Engineer: What is the target, and where does the binder sit?

Analyst: It is an NRDE family protein from a Candidatus Bathyarchaeota archaeon. The site is an exposed strand flanked by a helix and a proline-containing loop, and the 75-residue minibinder lays its own second strand alongside. All structures and outcomes here are model predictions, untested by experiment.

Engineer: The target sequence is MCTLIVFYRLLEGFHVVAMHNRYARRGSFEEPPRVSKGRFKAYHPVDSSSKGTWVGFNEEGLFAAATDQHTGGPIHAYRSRGLLLLDILTGFSESSEAVDYVERELTKGYRRGNFIIADRKQAFHILKDERVEVTPIDPGVHVFTNLTLKGWVRTENVPEDLLKYVEMRRRRALELASQIEPKVVDRVIEELRRVASDHGEEPGRGSICYHGETGWYMSSSTIMAVAERLQNPLLSR

The starting binder is MLKFIKGRPGLIPAFRGGVVSILIWFNKNGPDEDDPEVDKMFDEILKNLDKMSEEELEKKVEELNKLVKEKEKKR

Predicted complex (target, then binder):
């Protein structure tokens, strides 16, 4: 389970500022952020079991993140979604090319999820559910959780309490994030740190900062500010 | 209830053309990490993010991560 907040092209100089609260089972382990090398250097935290990630950016300014899609679907997977995210971050500089790659990969039997891929010029949300749907992301404040509800998305097998709690988190996250003045990056990071720690008025499963009694709680928060590429090569000369 | 994430910050600076990209990771699986010394160092880095050279920032991040690691050993 996850809560992802993305400020896309709202801050001058930073085309992405984001917060990712990751909820995992107790006993799940993460490793500190590292640099992964491929065609491009990628910066990301690490899932100890898969050695994949759920959020990061690369030296070209490409941002990628993922959240689960809790509508059911297969429990067996061709490959970890976290390893797919590393392929994106180490292999691509342009979001449209990364999207084309991900669309082809998702035909191979991945678990359901939401992928957010952004560069300086454009950003996309890829929903993997019964189908794959790609939607452009406009400049603004965006919140992604564990239930993207498109008109064709079937929810009959989603527990009613899960629907309620995910919607509570989404609404609260959007409310708080929309109140942040998007001018100075260190202030936005500070305010997102506060949002990531929000327990709401009635602490529980619908909270952005969730401390479950059994099995599940927030395993980490990751906050990123991705600087725009400093120069167009023609202009930098 | 606490208003900030408790945990150990992990930072990786990424520099491109003198503009800083940053990733801040707070691990919540560890013990309660409300540590004034760690918090002070983190806040100093954040407040001066746009004022430090790449080398200076990397040095300060390394110092913070070392401090966090030492605090973990005592737990």
């Amino acid at each position: 389970m996850c809560t992802l907040i993305v400020f896309y092209r709202l801050l001058e100089g930073f085309h992405v500022v984001a917060m990712h609260n990751r909820y995992a089972r107790r006993g799940s382990f993460e490793e500190p952020p590292r640099v992964s090398k491929g065609r491009f250097k990628a910066y990301h935290p690490v899932d100890s079991s898969s050695k994949g990630t759920w959020v990061g950016f690369n030296e070209e300014g490409l941002f990628a993140a993922a959240t689960d899609q809790h509508t059911g679907g297969p429990i067996h997977a061709y490959r970890s979604r976290g390893l797919l995210l590393l392929d994106i971050l180490t292999g691509f500089s342009e979001s449209s090319e990364a999207v084309d790659y991900v669309e082809r990969e998702l035909t191979k039997g991945y678990r359901r999820g939401n992928f957010i891929i952004a560069d300086r010029k454009q950003a996309f949300h890829i929903l993997k559910d019964e189908r794959v749907e790609v939607t452009p992301i406009d400049p603004g404040v965006h919140v992604f959780t564990n239930l993207t509800l498109k008109g064709w998305v079937r929810t009959e097998n989603v527990p009613e309490d899960l629907l309620k709690y995910v919607e509570m988190r989404r609404r609260r996250a959007l409310e708080l994030a929309s109140q942040i003045e998007p001018k100075v990056v260190d202030r936005v990071i500070e305010e997102l740190r506060r949002v990531a720690s929000d327990h709401g008025e009635e602490p529980g499963r619908g909270s952005i900062c969730y401390h479950g009694e059994t099995g599940w709680y927030m395993s980490s928060s990751t906050i990123m500010a991705v600087a725009e590429r400093l120069q167009n090569p023609l202009l930098s000369r | 209830m606490l208003k900030f994430i408790k945990g150990r910050p992990g930072l990786i600076p990424a520099f491109r053309g003198g503009v800083v990209s940053i990733l801040i990771w707070f691990n919540k699986n560890g013990p309660d990490e409300d540590d004034p010394e760690v918090d002070k160092m983190f806040d100093e880095i954040l407040k001066n993010l746009d004022k430090m050279s790449e080398e200076e920032l990397e040095k300060k991040v390394e110092e913070l991560n070392k401090l966090v690691k030492e605090k973990e050993k005592k737990r």

Each mutant is compared with the template, the best design so far. Binder Trp25, on the second strand, hydrogen-bonds to target Glu30 and lies against Glu31, Pro32, Pro33, Pro45 and Ser220. Does Trp25 to Pro make it bind better?

Analyst: No, it is predicted to bind worse, and the template stays. The mutant has no reliable placement on the target. Proline removes the broad ring and a backbone NH, so it probably harms both packing and strand geometry.

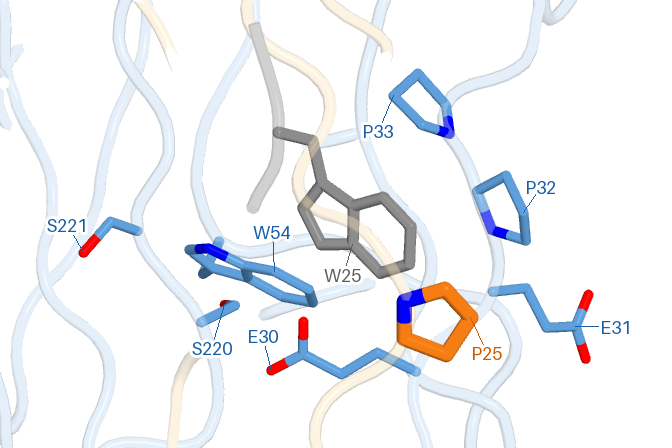
Trp25 to Pro, overlaid on the earlier pose near target Glu30, Pro32 and Pro33, with the old side chain gray, the new one orange and target residues blue. Each close-up shows one of several predicted models, with close polar atoms joined by dashes; the text follows the consensus of the predictions, so the two can differ.

Engineer: In the binder's loops, Leu2 grazes target Ser197 and His199, while Asn29 hydrogen-bonds to Tyr217 and the Ser28 backbone. Do Leu2 to Pro and Asn29 to Asp improve the fit?

Analyst: Yes, predicted binding improves, and this becomes the template. Pro2 rests on target His199, and binder Ile24 gains Ile189, though Ile5 leaves Ser221. Asp29 gives up the hydrogen bonds and only brushes Tyr217. Better packing may outweigh that loss, but neither edit can be credited alone.

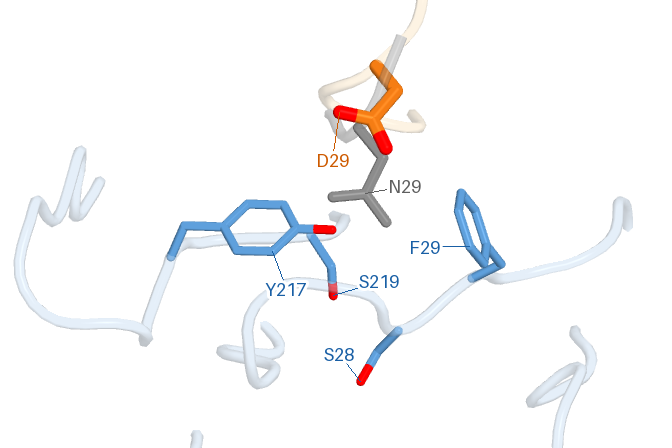
Asn29 to Asp, beside target Ser28 and Tyr217.

Engineer: Binder Ala14, on the first strand, sits against target Tyr43 and Phe57, and Phe42, on the first helix, skims Arg193. What is the expected effect of Ala14 to Arg with Phe42 to Lys?

Analyst: They are expected to diminish binding greatly, so both are dropped. No credible complex emerges. Arginine may crowd the aromatic patch, and lysine may repel target Arg193 or weaken the binder's fold.

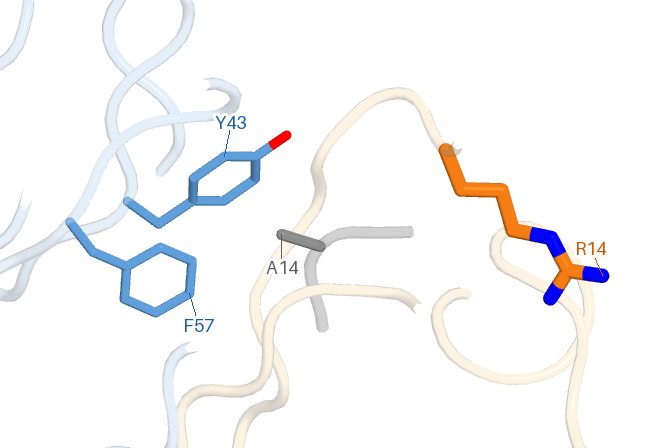
Ala14 to Arg, overlaid on the earlier pose by target Tyr43 and Phe57.

Engineer: Binder Gly10, on the first strand, hardly reaches target Pro33. Would Gly10 to Tyr count as affinity maturation?

Analyst: Yes, predicted affinity rises, and Tyr10 joins the template. It covers target Pro32 and Pro33, although binder Phe4 slips off Arg193 and Arg194, and Leu23 off Pro45. Aromatic rings stack well on proline, which likely explains the gain.

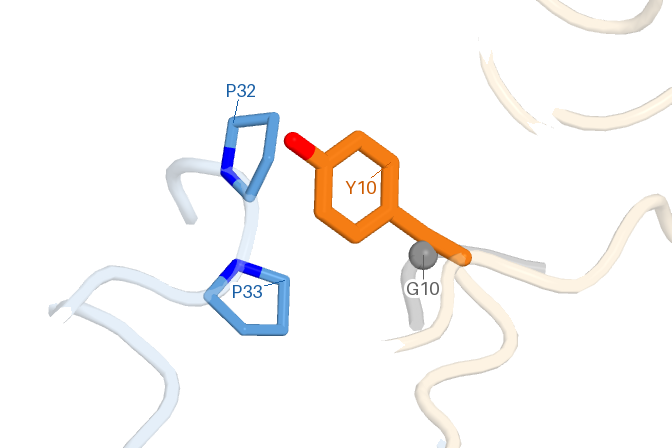
Gly10 to Tyr, with target Pro32 and Pro33.

Engineer: Binder Gly17, in a loop, has no lasting contact. Leu23, on the second strand, nestles among target Pro33, His44, Phe57, Thr222 and Met224, and helical Leu46 meets Ile189. Keep, cut or indifferent on Gly17 to Tyr, Leu23 to Arg and Leu46 to Asn?

Analyst: Cut; predicted binding is far worse, with no dependable pose. A charge in Leu23's largely nonpolar pocket is a plausible cause, but losing Leu46's packing or glycine's flexibility could also contribute.

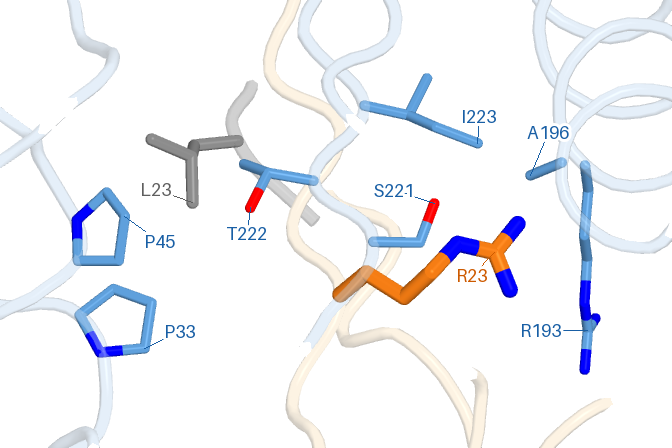
Leu23 to Arg, overlaid on the earlier pose near target Pro33, Pro45 and Thr222.

Engineer: Binder Lys47, on the first helix, just reaches target Asp186. With Lys47 to Leu, is binding increased, decreased or unchanged?

Analyst: Essentially unchanged in the prediction, so the template keeps lysine. Leucine makes the same glancing contact, suggesting that the charge contributes little here.

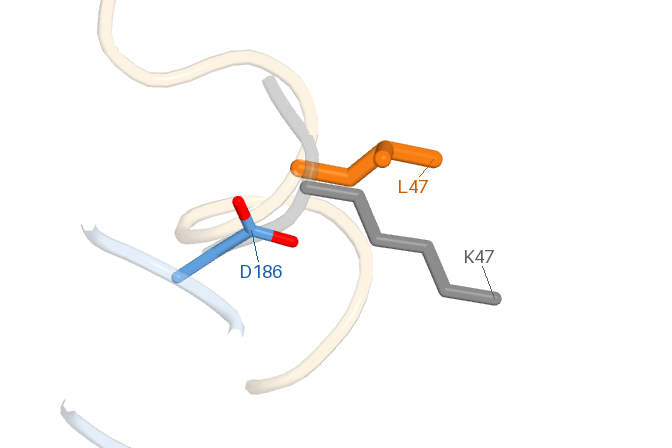
Lys47 to Leu, near target Asp186.

Engineer: Binder Trp25 still bonds to target Glu30 and spans the proline loop, and Lys47 skirts Asp186. Do Trp25 to Phe and Lys47 to Asn help?

Analyst: No, the mutant is predicted to bind worse and is set aside. Phe25 keeps the prolines and Ser220 but loses Glu30 and Glu31, and binder Arg16 loses a salt bridge to Glu59. Asn47 remains marginal. Since position 47 tolerated leucine, I suspect the smaller ring, which has no hydrogen-bond donor.

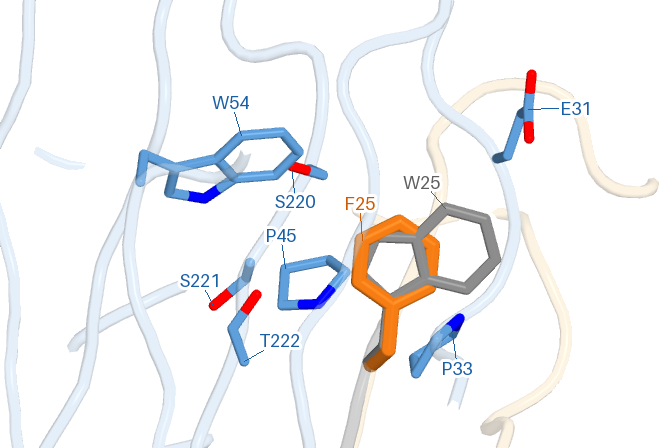
Trp25 to Phe, among target Glu31, Pro33, Pro45 and Ser220.

Engineer: Binder Ile24 pairs its backbone with target Ile223 and leans its side chain on Ile189. Does Ile24 to Glu improve complementarity?

Analyst: No, predicted binding worsens sharply, and the template stands. The binder finds no convincing position. A carboxylate between nonpolar residues would probably shed water without compensation.

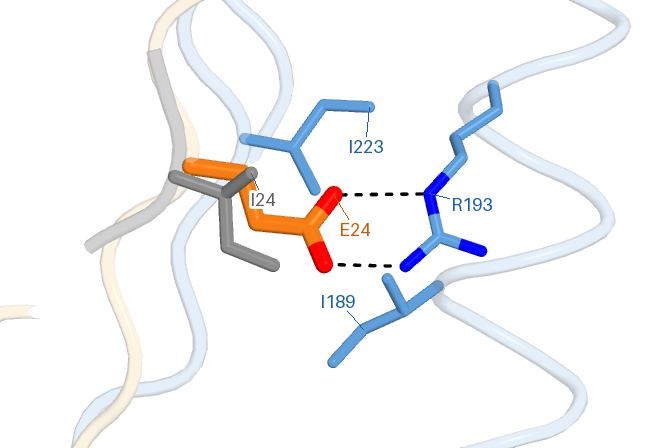
Ile24 to Glu, with target Ile189, Arg193 and Ile223.

Engineer: Binder Phe4, in the opening loop, makes only faint contact with target Cys209. What should I expect from Phe4 to Met?

Analyst: No real effect on predicted binding, so Phe4 stays. Met4 lies along target Arg193 and Arg194, while binder Arg16 trades its Glu59 salt bridge for a hydrogen bond to that residue's backbone. The added contacts bring no evident benefit.

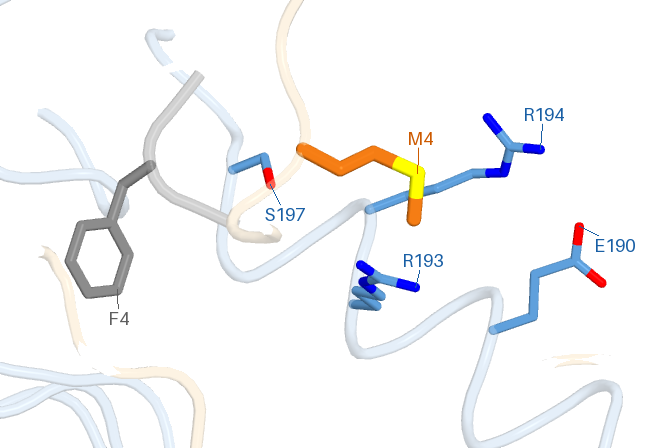
Phe4 to Met, with the old binder overlaid on the new pose near target Arg193 and Arg194.

Engineer: Binder Leu23 fills the pocket by target Phe57 and Met224, and Trp25 holds Glu30 and the prolines. Would Leu23 to Phe with Trp25 to Tyr mature affinity?

Analyst: No, predicted affinity erodes badly, and neither is kept. Phe23 adds target Tyr43 and Pro45, and Tyr25 still hydrogen-bonds to Glu30 but loses Glu31. Binder Tyr10 loses Pro33, and Phe26 loses Ser221. The bulkier Phe23 may displace its neighbours, though the edits cannot be separated.

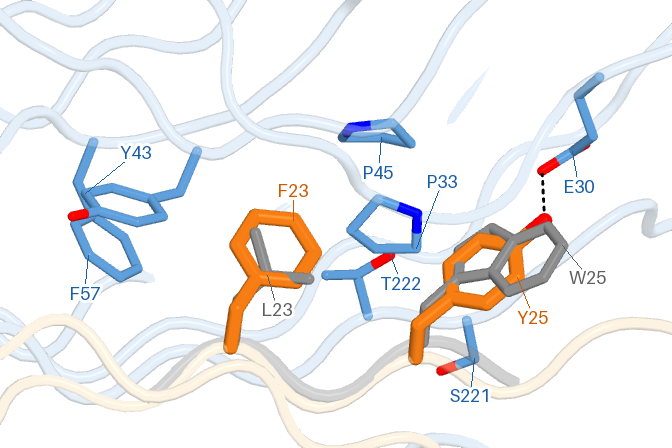
Leu23 to Phe and Trp25 to Tyr, with target Glu30, Pro33, Tyr43 and Phe57.

Engineer: Binder Lys28, just past the second strand, touches target Tyr217 and Ser219 and pairs with the Ser219 backbone. What is your call on Lys28 to Leu?

Analyst: Keep; predicted binding improves, giving a new template. Leu28 retains the backbone bond and contacts target Met218, Ser219 and Ser220. Binder Asp29 settles on Tyr217, and Phe4 returns to Arg193 and Arg194. A compact nonpolar side chain probably seats this end of the strand better.

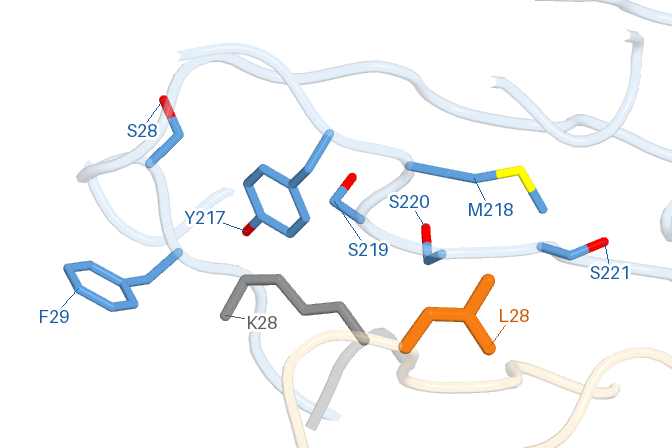
Lys28 to Leu, alongside target Tyr217, Met218, Ser219 and Ser220.

Engineer: Binder Ile24 still rests on target Ile189 and pairs with Ile223. How would you classify binding with Ile24 to Leu?

Analyst: Greatly decreased in the prediction, so isoleucine stays. Leu24 keeps the backbone pairing but packs against target Ile223 instead of Ile189, which binder Ile22 picks up. Binder Ile5 loses a backbone hydrogen bond to Arg193. With glutamate also faring badly, the position seems to need both nonpolar character and isoleucine's strand-favoring branch near the backbone.

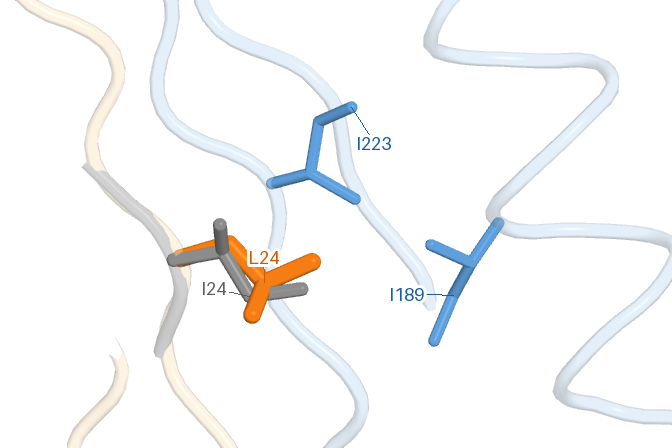
Ile24 to Leu, with target Ile189 and Ile223.

Engineer: Binder Arg16, on the first strand, touches target Glu59 and forms a salt bridge with Glu60, but sits near the like-charged Arg229. Trp25 has its Glu30 bond and proline contacts. Do Arg16 to Asp and Trp25 to Met strengthen binding?

Analyst: No, predicted binding is much worse, and the template is unchanged. Asp16 bridges to target Arg229 but abandons the glutamates. Met25 reaches Trp54 but loses Glu31, Pro32 and the Glu30 hydrogen bond. Either loss could outweigh the new salt bridge.

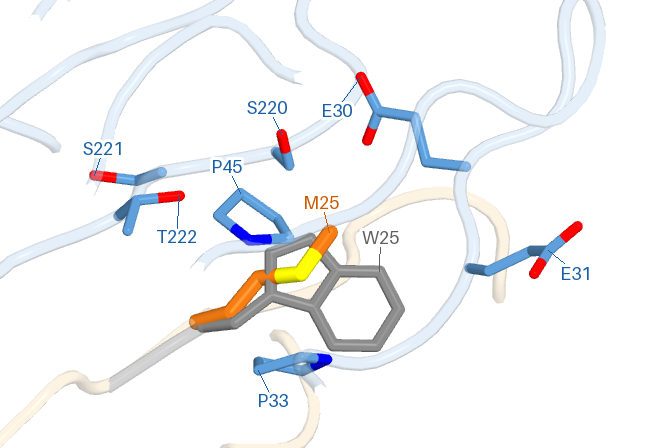
Trp25 to Met, among target Glu30, Pro33, Pro45 and Ser220.

Engineer: Binder Phe26, on the second strand, lies against target Arg193 and Ser221 and pairs with the Ser221 backbone. Does Phe26 to Met fit better?

Analyst: No, predicted binding worsens, so Phe26 remains. Methionine keeps Ser221 and reaches Ile223 but leaves Arg193, and binder Ile5 loses its backbone bond to that arginine. The flat ring probably supports Arg193 better than a flexible chain.

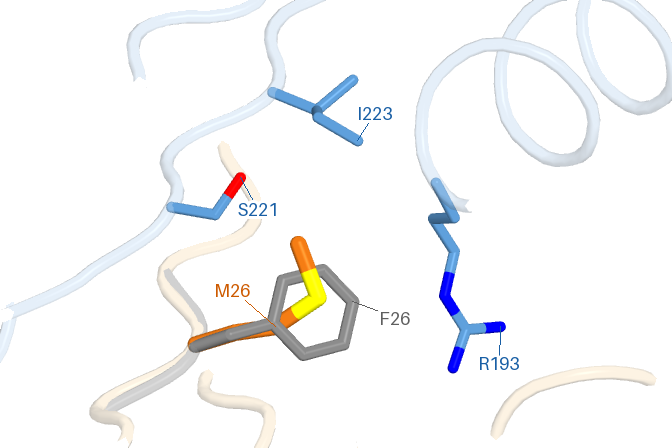
Phe26 to Met, with target Arg193, Ser221 and Ile223.

Engineer: Binder Ile12, on the first strand, contacts target Pro33, Arg34 and Tyr43. Glu33 in a binder loop and Leu64 on its second helix have no persistent target contact. What is the expected effect of Ile12 to Lys, Glu33 to Ile and Leu64 to Phe?

Analyst: They are expected to enhance binding, and all are carried forward. Lys12 keeps target Pro33 and Tyr43 but leaves Arg34, while Ile33 and Phe64 stay off the interface. Binder Arg16 adds packing on Glu60, and Lys6 approaches the like-charged Arg193. These contacts do not clearly explain the gain or assign it to one edit.

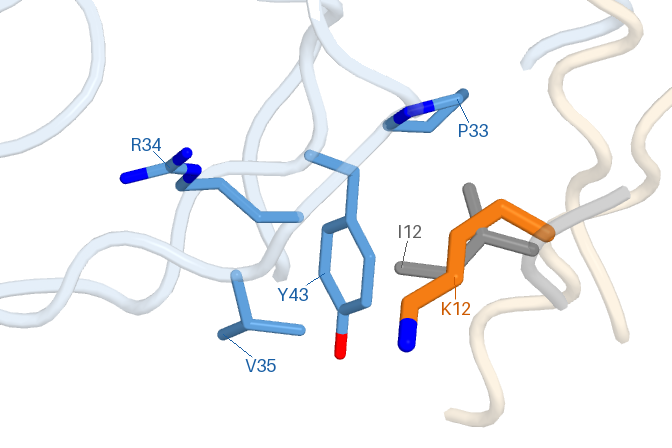
Ile12 to Lys, near target Pro33, Arg34 and Tyr43.

Engineer: Which design comes out best?

Analyst: That last mutant, with a confidently modelled interface and far better predicted binding than the start. It carries Pro2, Tyr10, Lys12, Leu28, Asp29, Ile33 and Phe64, and its sequence is MPKFIKGRPYLKPAFRGGVVSILIWFNLDGPDIDDPEVDKMFDEILKNLDKMSEEELEKKVEEFNKLVKEKEKKR

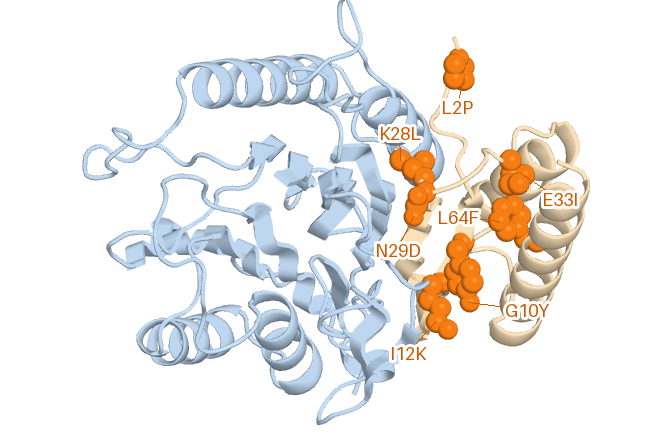
The final complex, with the target pale blue, the binder pale orange and side chains that differ from the start as orange spheres.

Engineer: So what does this target want from a binder?

Analyst: The predictions favor backbone pairing from binder positions 22, 24, 26 and 28 to target Ala225, Ile223, Ser221 and Ser219. Toward the target's helix, they favor Ile24 on Ile189 and an aromatic ring at 26 against Arg193. Toward its proline loop, they favor Trp25, which both packs and bonds to Glu30, and an aromatic ring at 10. Leucine suits position 28.

Less certainly, because those edits came in groups, they favor a small residue at 14, leucine at 23 and arginine at 16 facing the target's glutamates. Positions 4 and 47 show some latitude. The predictions argue against charges in the nonpolar contacts, proline at 25, and assuming that a swap as mild as Ile24 to Leu is harmless.